Editing a minibinder against a DUF4256 domain-containing protein

The target was a DUF4256 domain-containing protein from Haploplasma modicum.

Target sequence: MEKYNELLNLLEKRFKENANRHKNVKWETIYNKINNDSTLKILANMEKTGGEPDLVIINERFAYVDLVKESPSHRRSLCYDDLALEKRKLNKPNGSALALSLKLGLTLLNEEEYKLVQNIEKIDEKTSSWLNTPKDIRTLNGAIFGERRFNHVFISANGAESYYASRGFRTIYYL

Starting binder sequence: MKEEIEKELKEVALKVLKEKGLTFDPEKALTIVFVNENGYVQAEFWFLNEKVVADVLIEADYEDGKVYVQEIIVHLFPAQ

Backbone model:
């Protein structure tokens, strides 16, 4: 199927230009794992929404993660999930991070994954990312997010209904 | 307008931190300010001194040339 040829060329170029992300993994190995319609559709969703996905190794598994330095504006100004969105009456955002990620067929990075990714690439130096929030925090009406400020990674919590122009999301897809 | 809102809200953030016994260099703040067409304001101010990193989040409304603070959230972390 040739409809993903431009995507595959872009992913190969990005992979080869960012060798620090992949340890000693050969592109051929990754190509053989992703060159199918279901996977390429998901990677296309990450790319077309501005995630700039690239391959990392997390806990000995291959994963594509949104590695754009700063999430674009259409991936930001979001509250955490649609439950929080529905409860907000004033200054309502246009969507939620969790719902948008699920619509793309993806999941949010969790706290552990986010910290591991931040050891690979310095991301979110001007933006921040909602993270997949544990149930015990969410049942208390909170959600967690991460960011890099002063070259340090901070994980914080706010009300799930809150949003900021800097607050977006990043997704992960395990191969 | 955005610069005036930022200056006013930074002063608010520093005042809140001073009431907690914390002082910071206002010239070294990291700032992010957003104002929509309806005057809804979201501001983030990050400060660092030798002991503390502070993240001050402010939600406000801007109306008729005046800022009305609605919520302030402060996150404090030990400095490295």
């Amino acid at each position: 199927m040739e409809k993903y040829n431009e995507l595959l060329n872009l992913l190969e170029k990005r992979f080869k230009e960012n060798a620090n992300r992949h340890k000693n993994v050969k592109w051929e190995t990754i190509y053989n794992k992703i060159n199918n319609d279901s996977t390429l559709k998901i990677l296309a969703n990450m790319e077309k929404t501005g995630g700039e996905p690239d391959l990392v190794i997390i806990n000995e598994r291959f994963a594509y993660v949104d590695l754009v330095k700063e999430s674009p504006s259409h991936r930001r100004s979001l509250c955490y999930d649609d439950l929080a969105l529905e409860k907000r009456k004033l200054n309502k955002p246009n969507g939620s991070a969790l719902a948008l990620s699920l619509k793309l067929g993806l999941t949010l990075l969790n706290e552990e994954e986010y910290k591991l990714v931040q050891n690979i690439e310095k991301i979110d130096e001007k933006t921040s990312s909602w993270l997949n929030t544990p149930k015990d925090i969410r049942t208390l009406n909170g959600a967690i997010f991460g960011e890099r400020r002063f070259n340090h990674v901070f994980i914080s919590a706010n009300g799930a209904e809150s949003y900021y122009a800097s607050r977006g999301f990043r997704t992960i897809y395990y191969l | 307008m955005k610069e005036e809102i930022e200056k006013e809200l930074k002063e608010v953030a520093l005042k809140v931190l001073k009431e907690k016994g914390l002082t910071f260099d206002p010239e070294k703040a990291l700032t992010i300010v957003f104002v929509n067409e309806n005057g809804y304001v979201q501001a983030e101010f990050w400060f660092l001194n030798e002991k503390v990193v502070a993240d001050v989040l402010i939600e406000a409304d801007y109306e008729d040339g005046k800022v009305y603070v609605q919520e302030i959230i402060v996150h404090l972390f030990p400095a490295q």

Every structure and every effect on binding described here was computed, not measured.

As long as it carried Leu48Lys + Asp55Phe, the binder was predicted to outbind the starting design, and this candidate became the current lead. On the binder's second strand, Lys48 lay against the target's Phe150 as the leucine had. On its third strand, Asp55 had held a negative charge near the target's Glu147, whereas the phenylalanine rested against both that glutamate and the target's Phe145. Relief of repulsion was a plausible explanation, though this candidate alone could not separate the two edits.

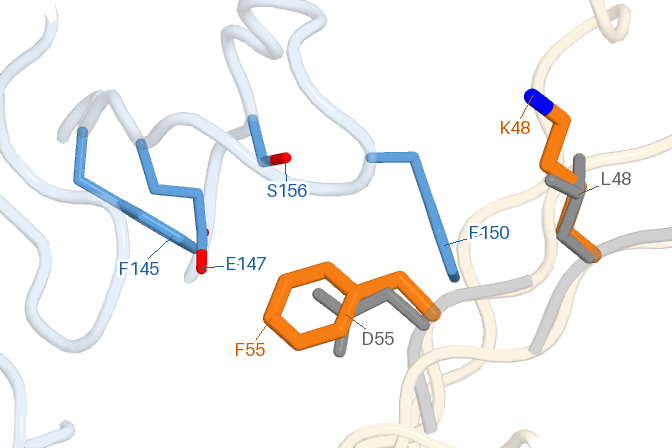
Leu48Lys + Asp55Phe, with old side chains in gray, new ones in orange and the target's Phe145, Glu147, Phe150 and Ser156 in blue. Here and below, any dashes link polar atoms that lie close in one sampled model; the description keeps to bonds found in a majority of the models.

The predicted effect of Ile32Ser was to improve target engagement over the current lead, so the edit was kept. The isoleucine, on the first strand, had only grazed the target's Lys126, Arg149 and Ser166, and the serine made no lasting contact. A small polar group may have suited those polar surroundings better, but the contacts did not explain the gain.

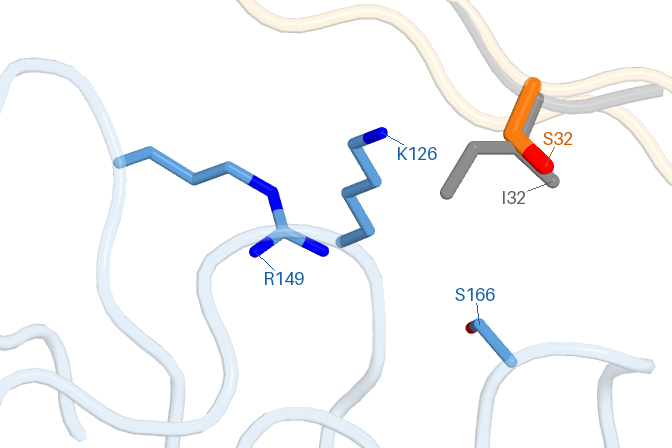
Ile32Ser, shown with the target's Lys126, Arg149 and Ser166.

Under Leu30Phe, the modelled interface became weaker, and the leucine stayed. From the first strand it had leaned on the target's Arg149 and Phe150, while the phenylalanine reached only Arg149. The binder's Phe55 also lost contact with the target's Glu147, and the binder's His75 lost its hydrogen bond to the target's Asn158. The larger, stiffer ring seemed to disturb the fit beyond its own site.

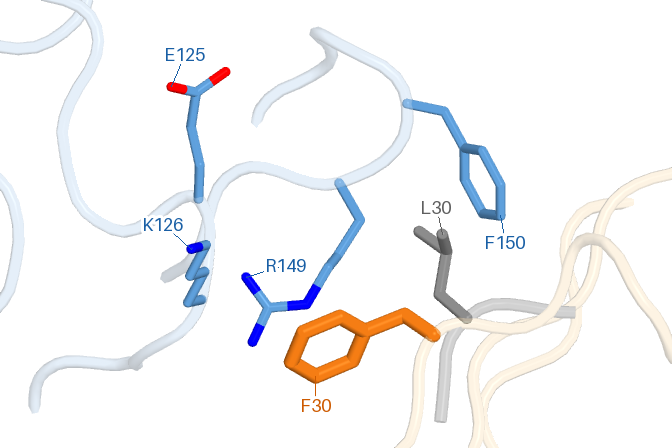
Leu30Phe, shown with the target's Glu125, Lys126, Arg149 and Phe150.

Lys28Leu amounted to no change from the current lead in predicted binding and was not kept. Both side chains merely brushed the target's Phe150 from a binder loop, so the added hydrophobicity probably had little to act on.

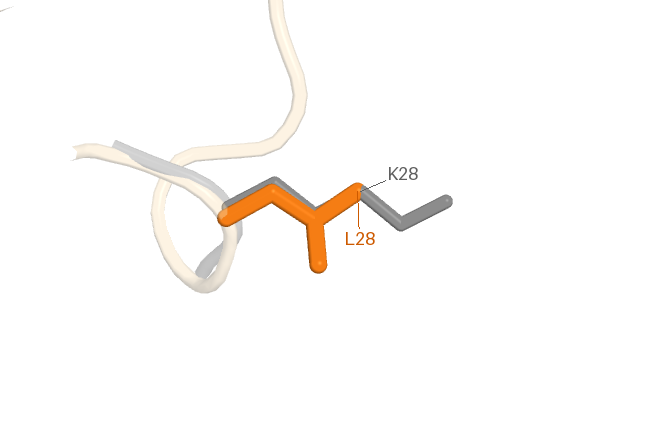
Lys28Leu, with no target residue near enough to draw.

With Lys48Gly + His75Asn included, the binder was expected to underperform the current lead, and both edits were dropped. Glycine removed the side chain that had lain against the target's Phe150. On the binder's fourth strand, His75 had rested on the target's Ser156 and hydrogen-bonded to its Asn158 and the backbone of its Ala157, but the shorter asparagine only skimmed Ala157. Either loss could have been responsible, as could glycine's tendency to loosen a strand.

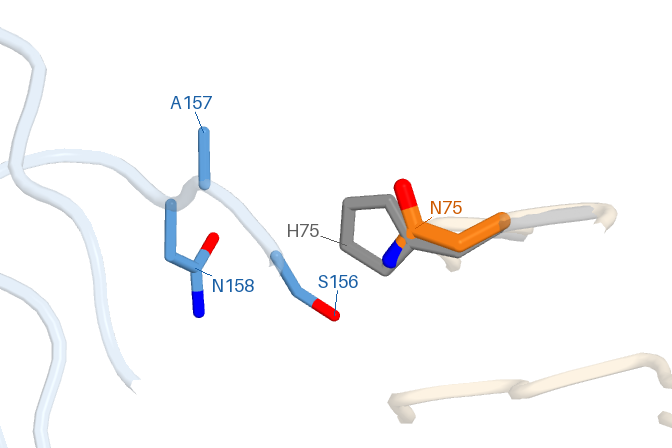
His75Asn, shown with the target's Ser156, Ala157 and Asn158.

Lys48Tyr reduced computed target engagement relative to the current lead and was set aside. Tyrosine met the target's Phe150 just as lysine had, so the contacts offered no reason for the decline. Placing one aromatic ring beside another was no guarantee of a gain.

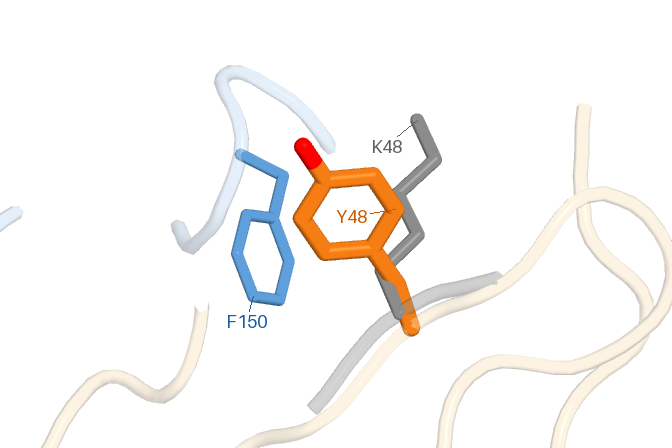
Lys48Tyr, shown with the target's Phe150.

Under Phe55Asp, which restored the starting residue, the predicted interface weakened, so the phenylalanine remained. Contact with the target's Phe145 disappeared, and a negative charge again sat near its Glu147. The binder's Glu44 also lost its contact with the target's Tyr164, its hydrogen bond to the target's Ser166 and its salt bridge to the target's Arg167. A salt bridge gained between binder Glu59 and target Arg88 did not compensate. This reversal isolated position 55 and showed that it mattered in its own right.

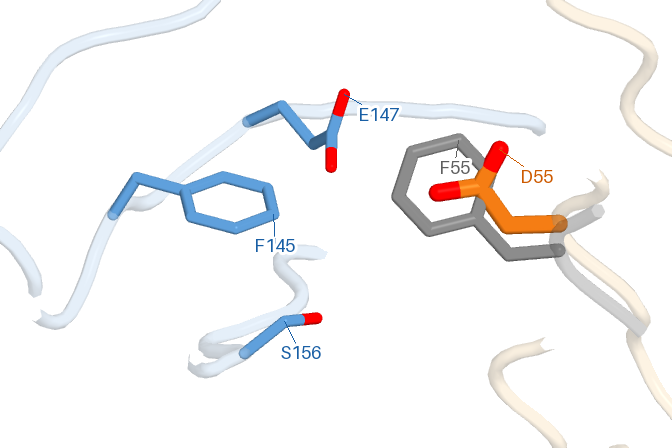
Phe55Asp, shown with the target's Phe145, Glu147 and Ser156.

Trp46Tyr was a large regression from the current lead in predicted binding and was discarded. The tryptophan, on the second strand, had hydrogen-bonded to the target's Glu147 while spreading across that residue and the target's Arg149, Phe150 and Phe154. Tyrosine kept the hydrogen bond and most of the packing but fell short of Phe154. Elsewhere, hydrogen bonds from binder Gln42 to the target's Ala165 backbone and from binder His75 to the target's Asn158 were lost. New contacts formed, including a bond from Gln42 to the target's Tyr164 backbone, which suggested that the binder settled differently without the broad indole ring.

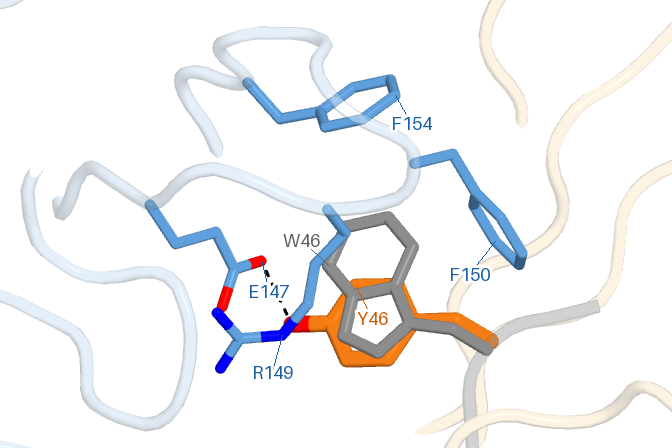
Trp46Tyr, shown with the target's Glu147, Arg149, Phe150 and Phe154.

With Phe55His in place, the binder was predicted to track the current lead closely, and the edit was not adopted. Histidine made only glancing contact with the target's Phe145 and Glu147, where phenylalanine had sat snugly. Since the looser contact had no clear cost, phenylalanine's advantage over aspartate probably came mostly from removing the negative charge.

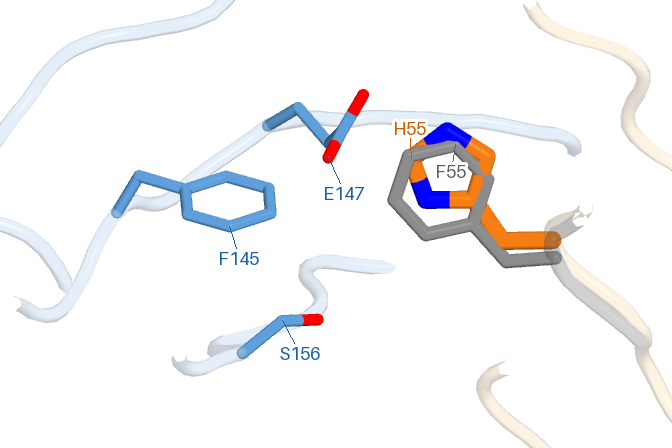
Phe55His, shown with the target's Phe145, Glu147 and Ser156.

Phe47Met + Gln80His left modelled target engagement comparable to that of the current lead, and neither edit was carried forward. Position 47, on the second strand, hardly reached the target's Phe150 with either side chain. At the binder's C-terminus, histidine settled against the target's His152, which glutamine had only brushed, but the candidate showed no net benefit.

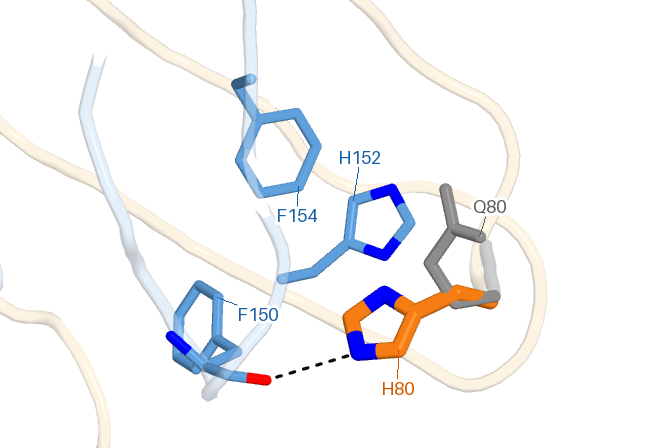
Gln80His, shown with the target's Phe150, His152 and Phe154.

Under Gln42Ile, the predicted interface became far weaker, and the edit was rejected. From the second strand, glutamine had hydrogen-bonded to the target's backbone at Tyr163 and Ala165 and lain against its Tyr163 and Tyr164. The edited binder could not be placed reliably on the target, so there were no new contacts to read. An isoleucine side chain cannot form hydrogen bonds, and the likely cost was that grip on the backbone.

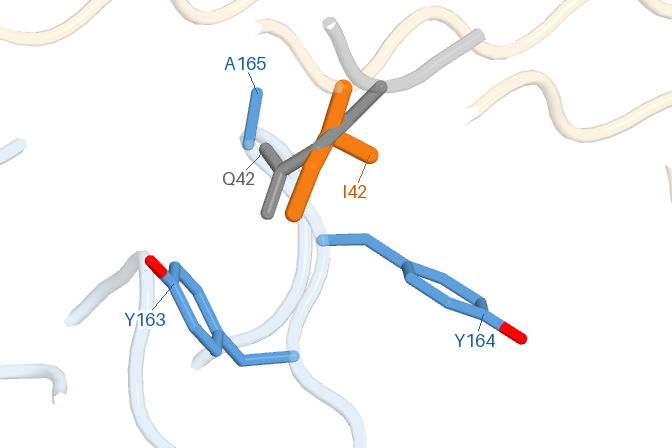
Gln42Ile, shown with the target's Tyr163, Tyr164 and Ala165.

Glu44Lys marked a steep fall from the current lead in computed binding and was not kept. This second-strand glutamate sat near the target's Glu147, so reversing its charge might have looked helpful. However, it also formed a salt bridge with the target's Arg167, hydrogen-bonded to the target's Ser166 and touched the target's Tyr164. Lysine presumably turned attraction to the arginine into repulsion, although its complex was too uncertain to interpret.

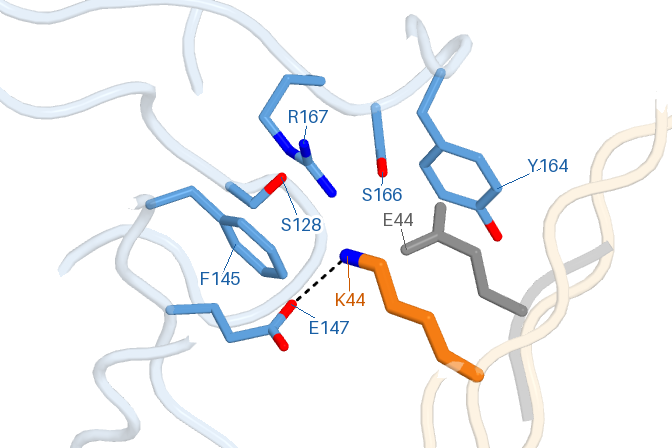
Glu44Lys, shown with target residues including Glu147, Tyr164, Ser166 and Arg167.

With Tyr40Phe included, the binder was expected to bind about as well as the current lead, which kept its tyrosine. Either ring reached from the second strand to the target's Asn91 and Tyr163. Tyrosine had hydrogen-bonded to the target's Arg88 in the starting complex but did not in the current lead, and its hydroxyl appeared dispensable at this stage.

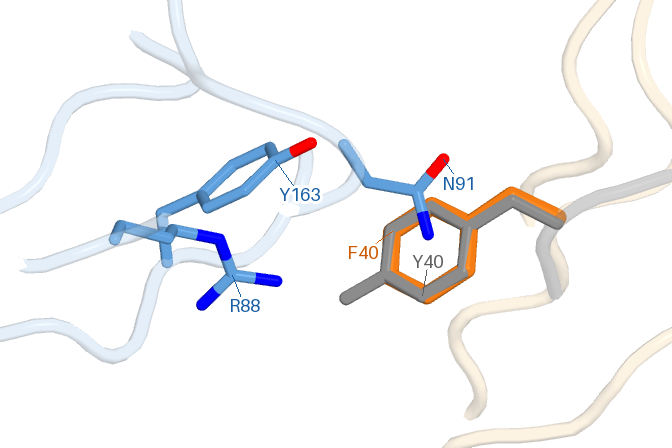
Tyr40Phe, shown with the target's Arg88, Asn91 and Tyr163.

Leu57Glu improved predicted target engagement, and this candidate replaced the current lead. The leucine, on the third strand, had simply rested against the target's Tyr164. Glutamate preserved that contact and added a hydrogen bond to the target's Asn158 and a salt bridge to its Arg167. Binder Glu59 also regained its salt bridge with target Arg88. An acid probably succeeded here because it found a positive partner, whereas the acid at binder position 55 had faced another carboxylate.

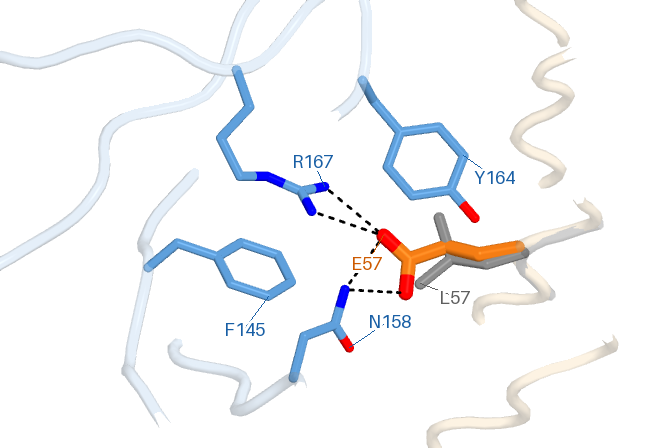
Leu57Glu, shown with the target's Phe145, Asn158, Tyr164 and Arg167.

Glu19Lys + Ala79Leu brought no real change from the current lead in predicted binding, and the pair was left out. Position 19 lay in the binder's first helix and position 79 in a loop, and neither held a contact with the target before or after. Binder Phe55 slipped off target Glu147 and binder Gln80 off target His152, without apparent penalty.

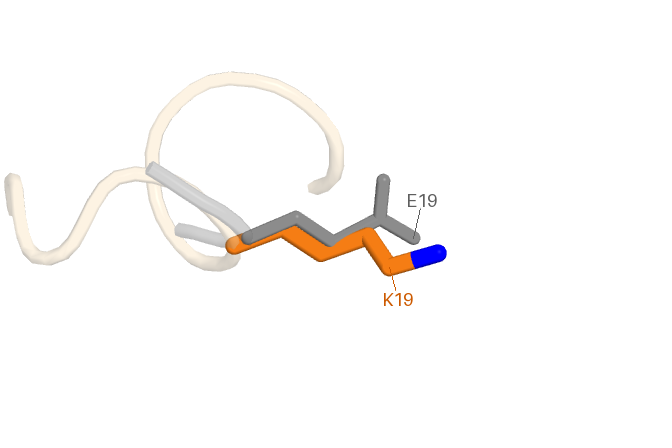
Glu19Lys, with no target residue near enough to draw.

The best design overall carried Ile32Ser + Leu48Lys + Asp55Phe + Leu57Glu. It was predicted to bind far better than the starting design, and its interface was modelled with confidence.

Final binder sequence: MKEEIEKELKEVALKVLKEKGLTFDPEKALTSVFVNENGYVQAEFWFKNEKVVAFVEIEADYEDGKVYVQEIIVHLFPAQ

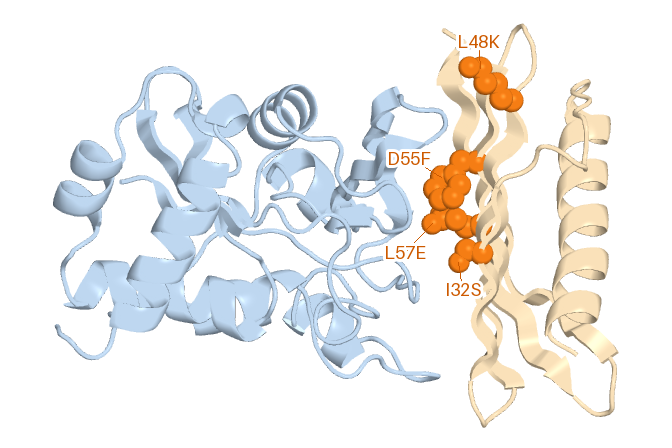
The whole final complex, with the target in pale blue, the binder in pale orange and the side chains that differ from the start as orange spheres.

The predictions favored a binder whose second strand carried the interface, with Gln42 hydrogen-bonding to the target's backbone, Glu44 pairing with the target's Ser166 and Arg167, and Trp46 spanning the target's Glu147, Arg149, Phe150 and Phe154. On the binder's third strand, they favored glutamate at 57, within reach of the target's Arg167 and Asn158, and phenylalanine or histidine at 55, beside the target's Glu147. Elsewhere on the binder they preferred leucine to phenylalanine at 30, serine to isoleucine at 32 and lysine to tyrosine at 48, and accepted tyrosine or phenylalanine at 40. The binder's His75 looked worth keeping, though it was never edited alone.

What they disfavored most was a hydrophobic replacement at 42, a positive charge at 44 or a smaller ring at 46, and an acid at 55 was also costly. Edits to the binder's loops and helix made little predicted difference. Overall, the predictions rewarded matching each strand side chain to its immediate neighbors on the target, so closely that a negative charge was favored at 57 and disfavored just two residues away.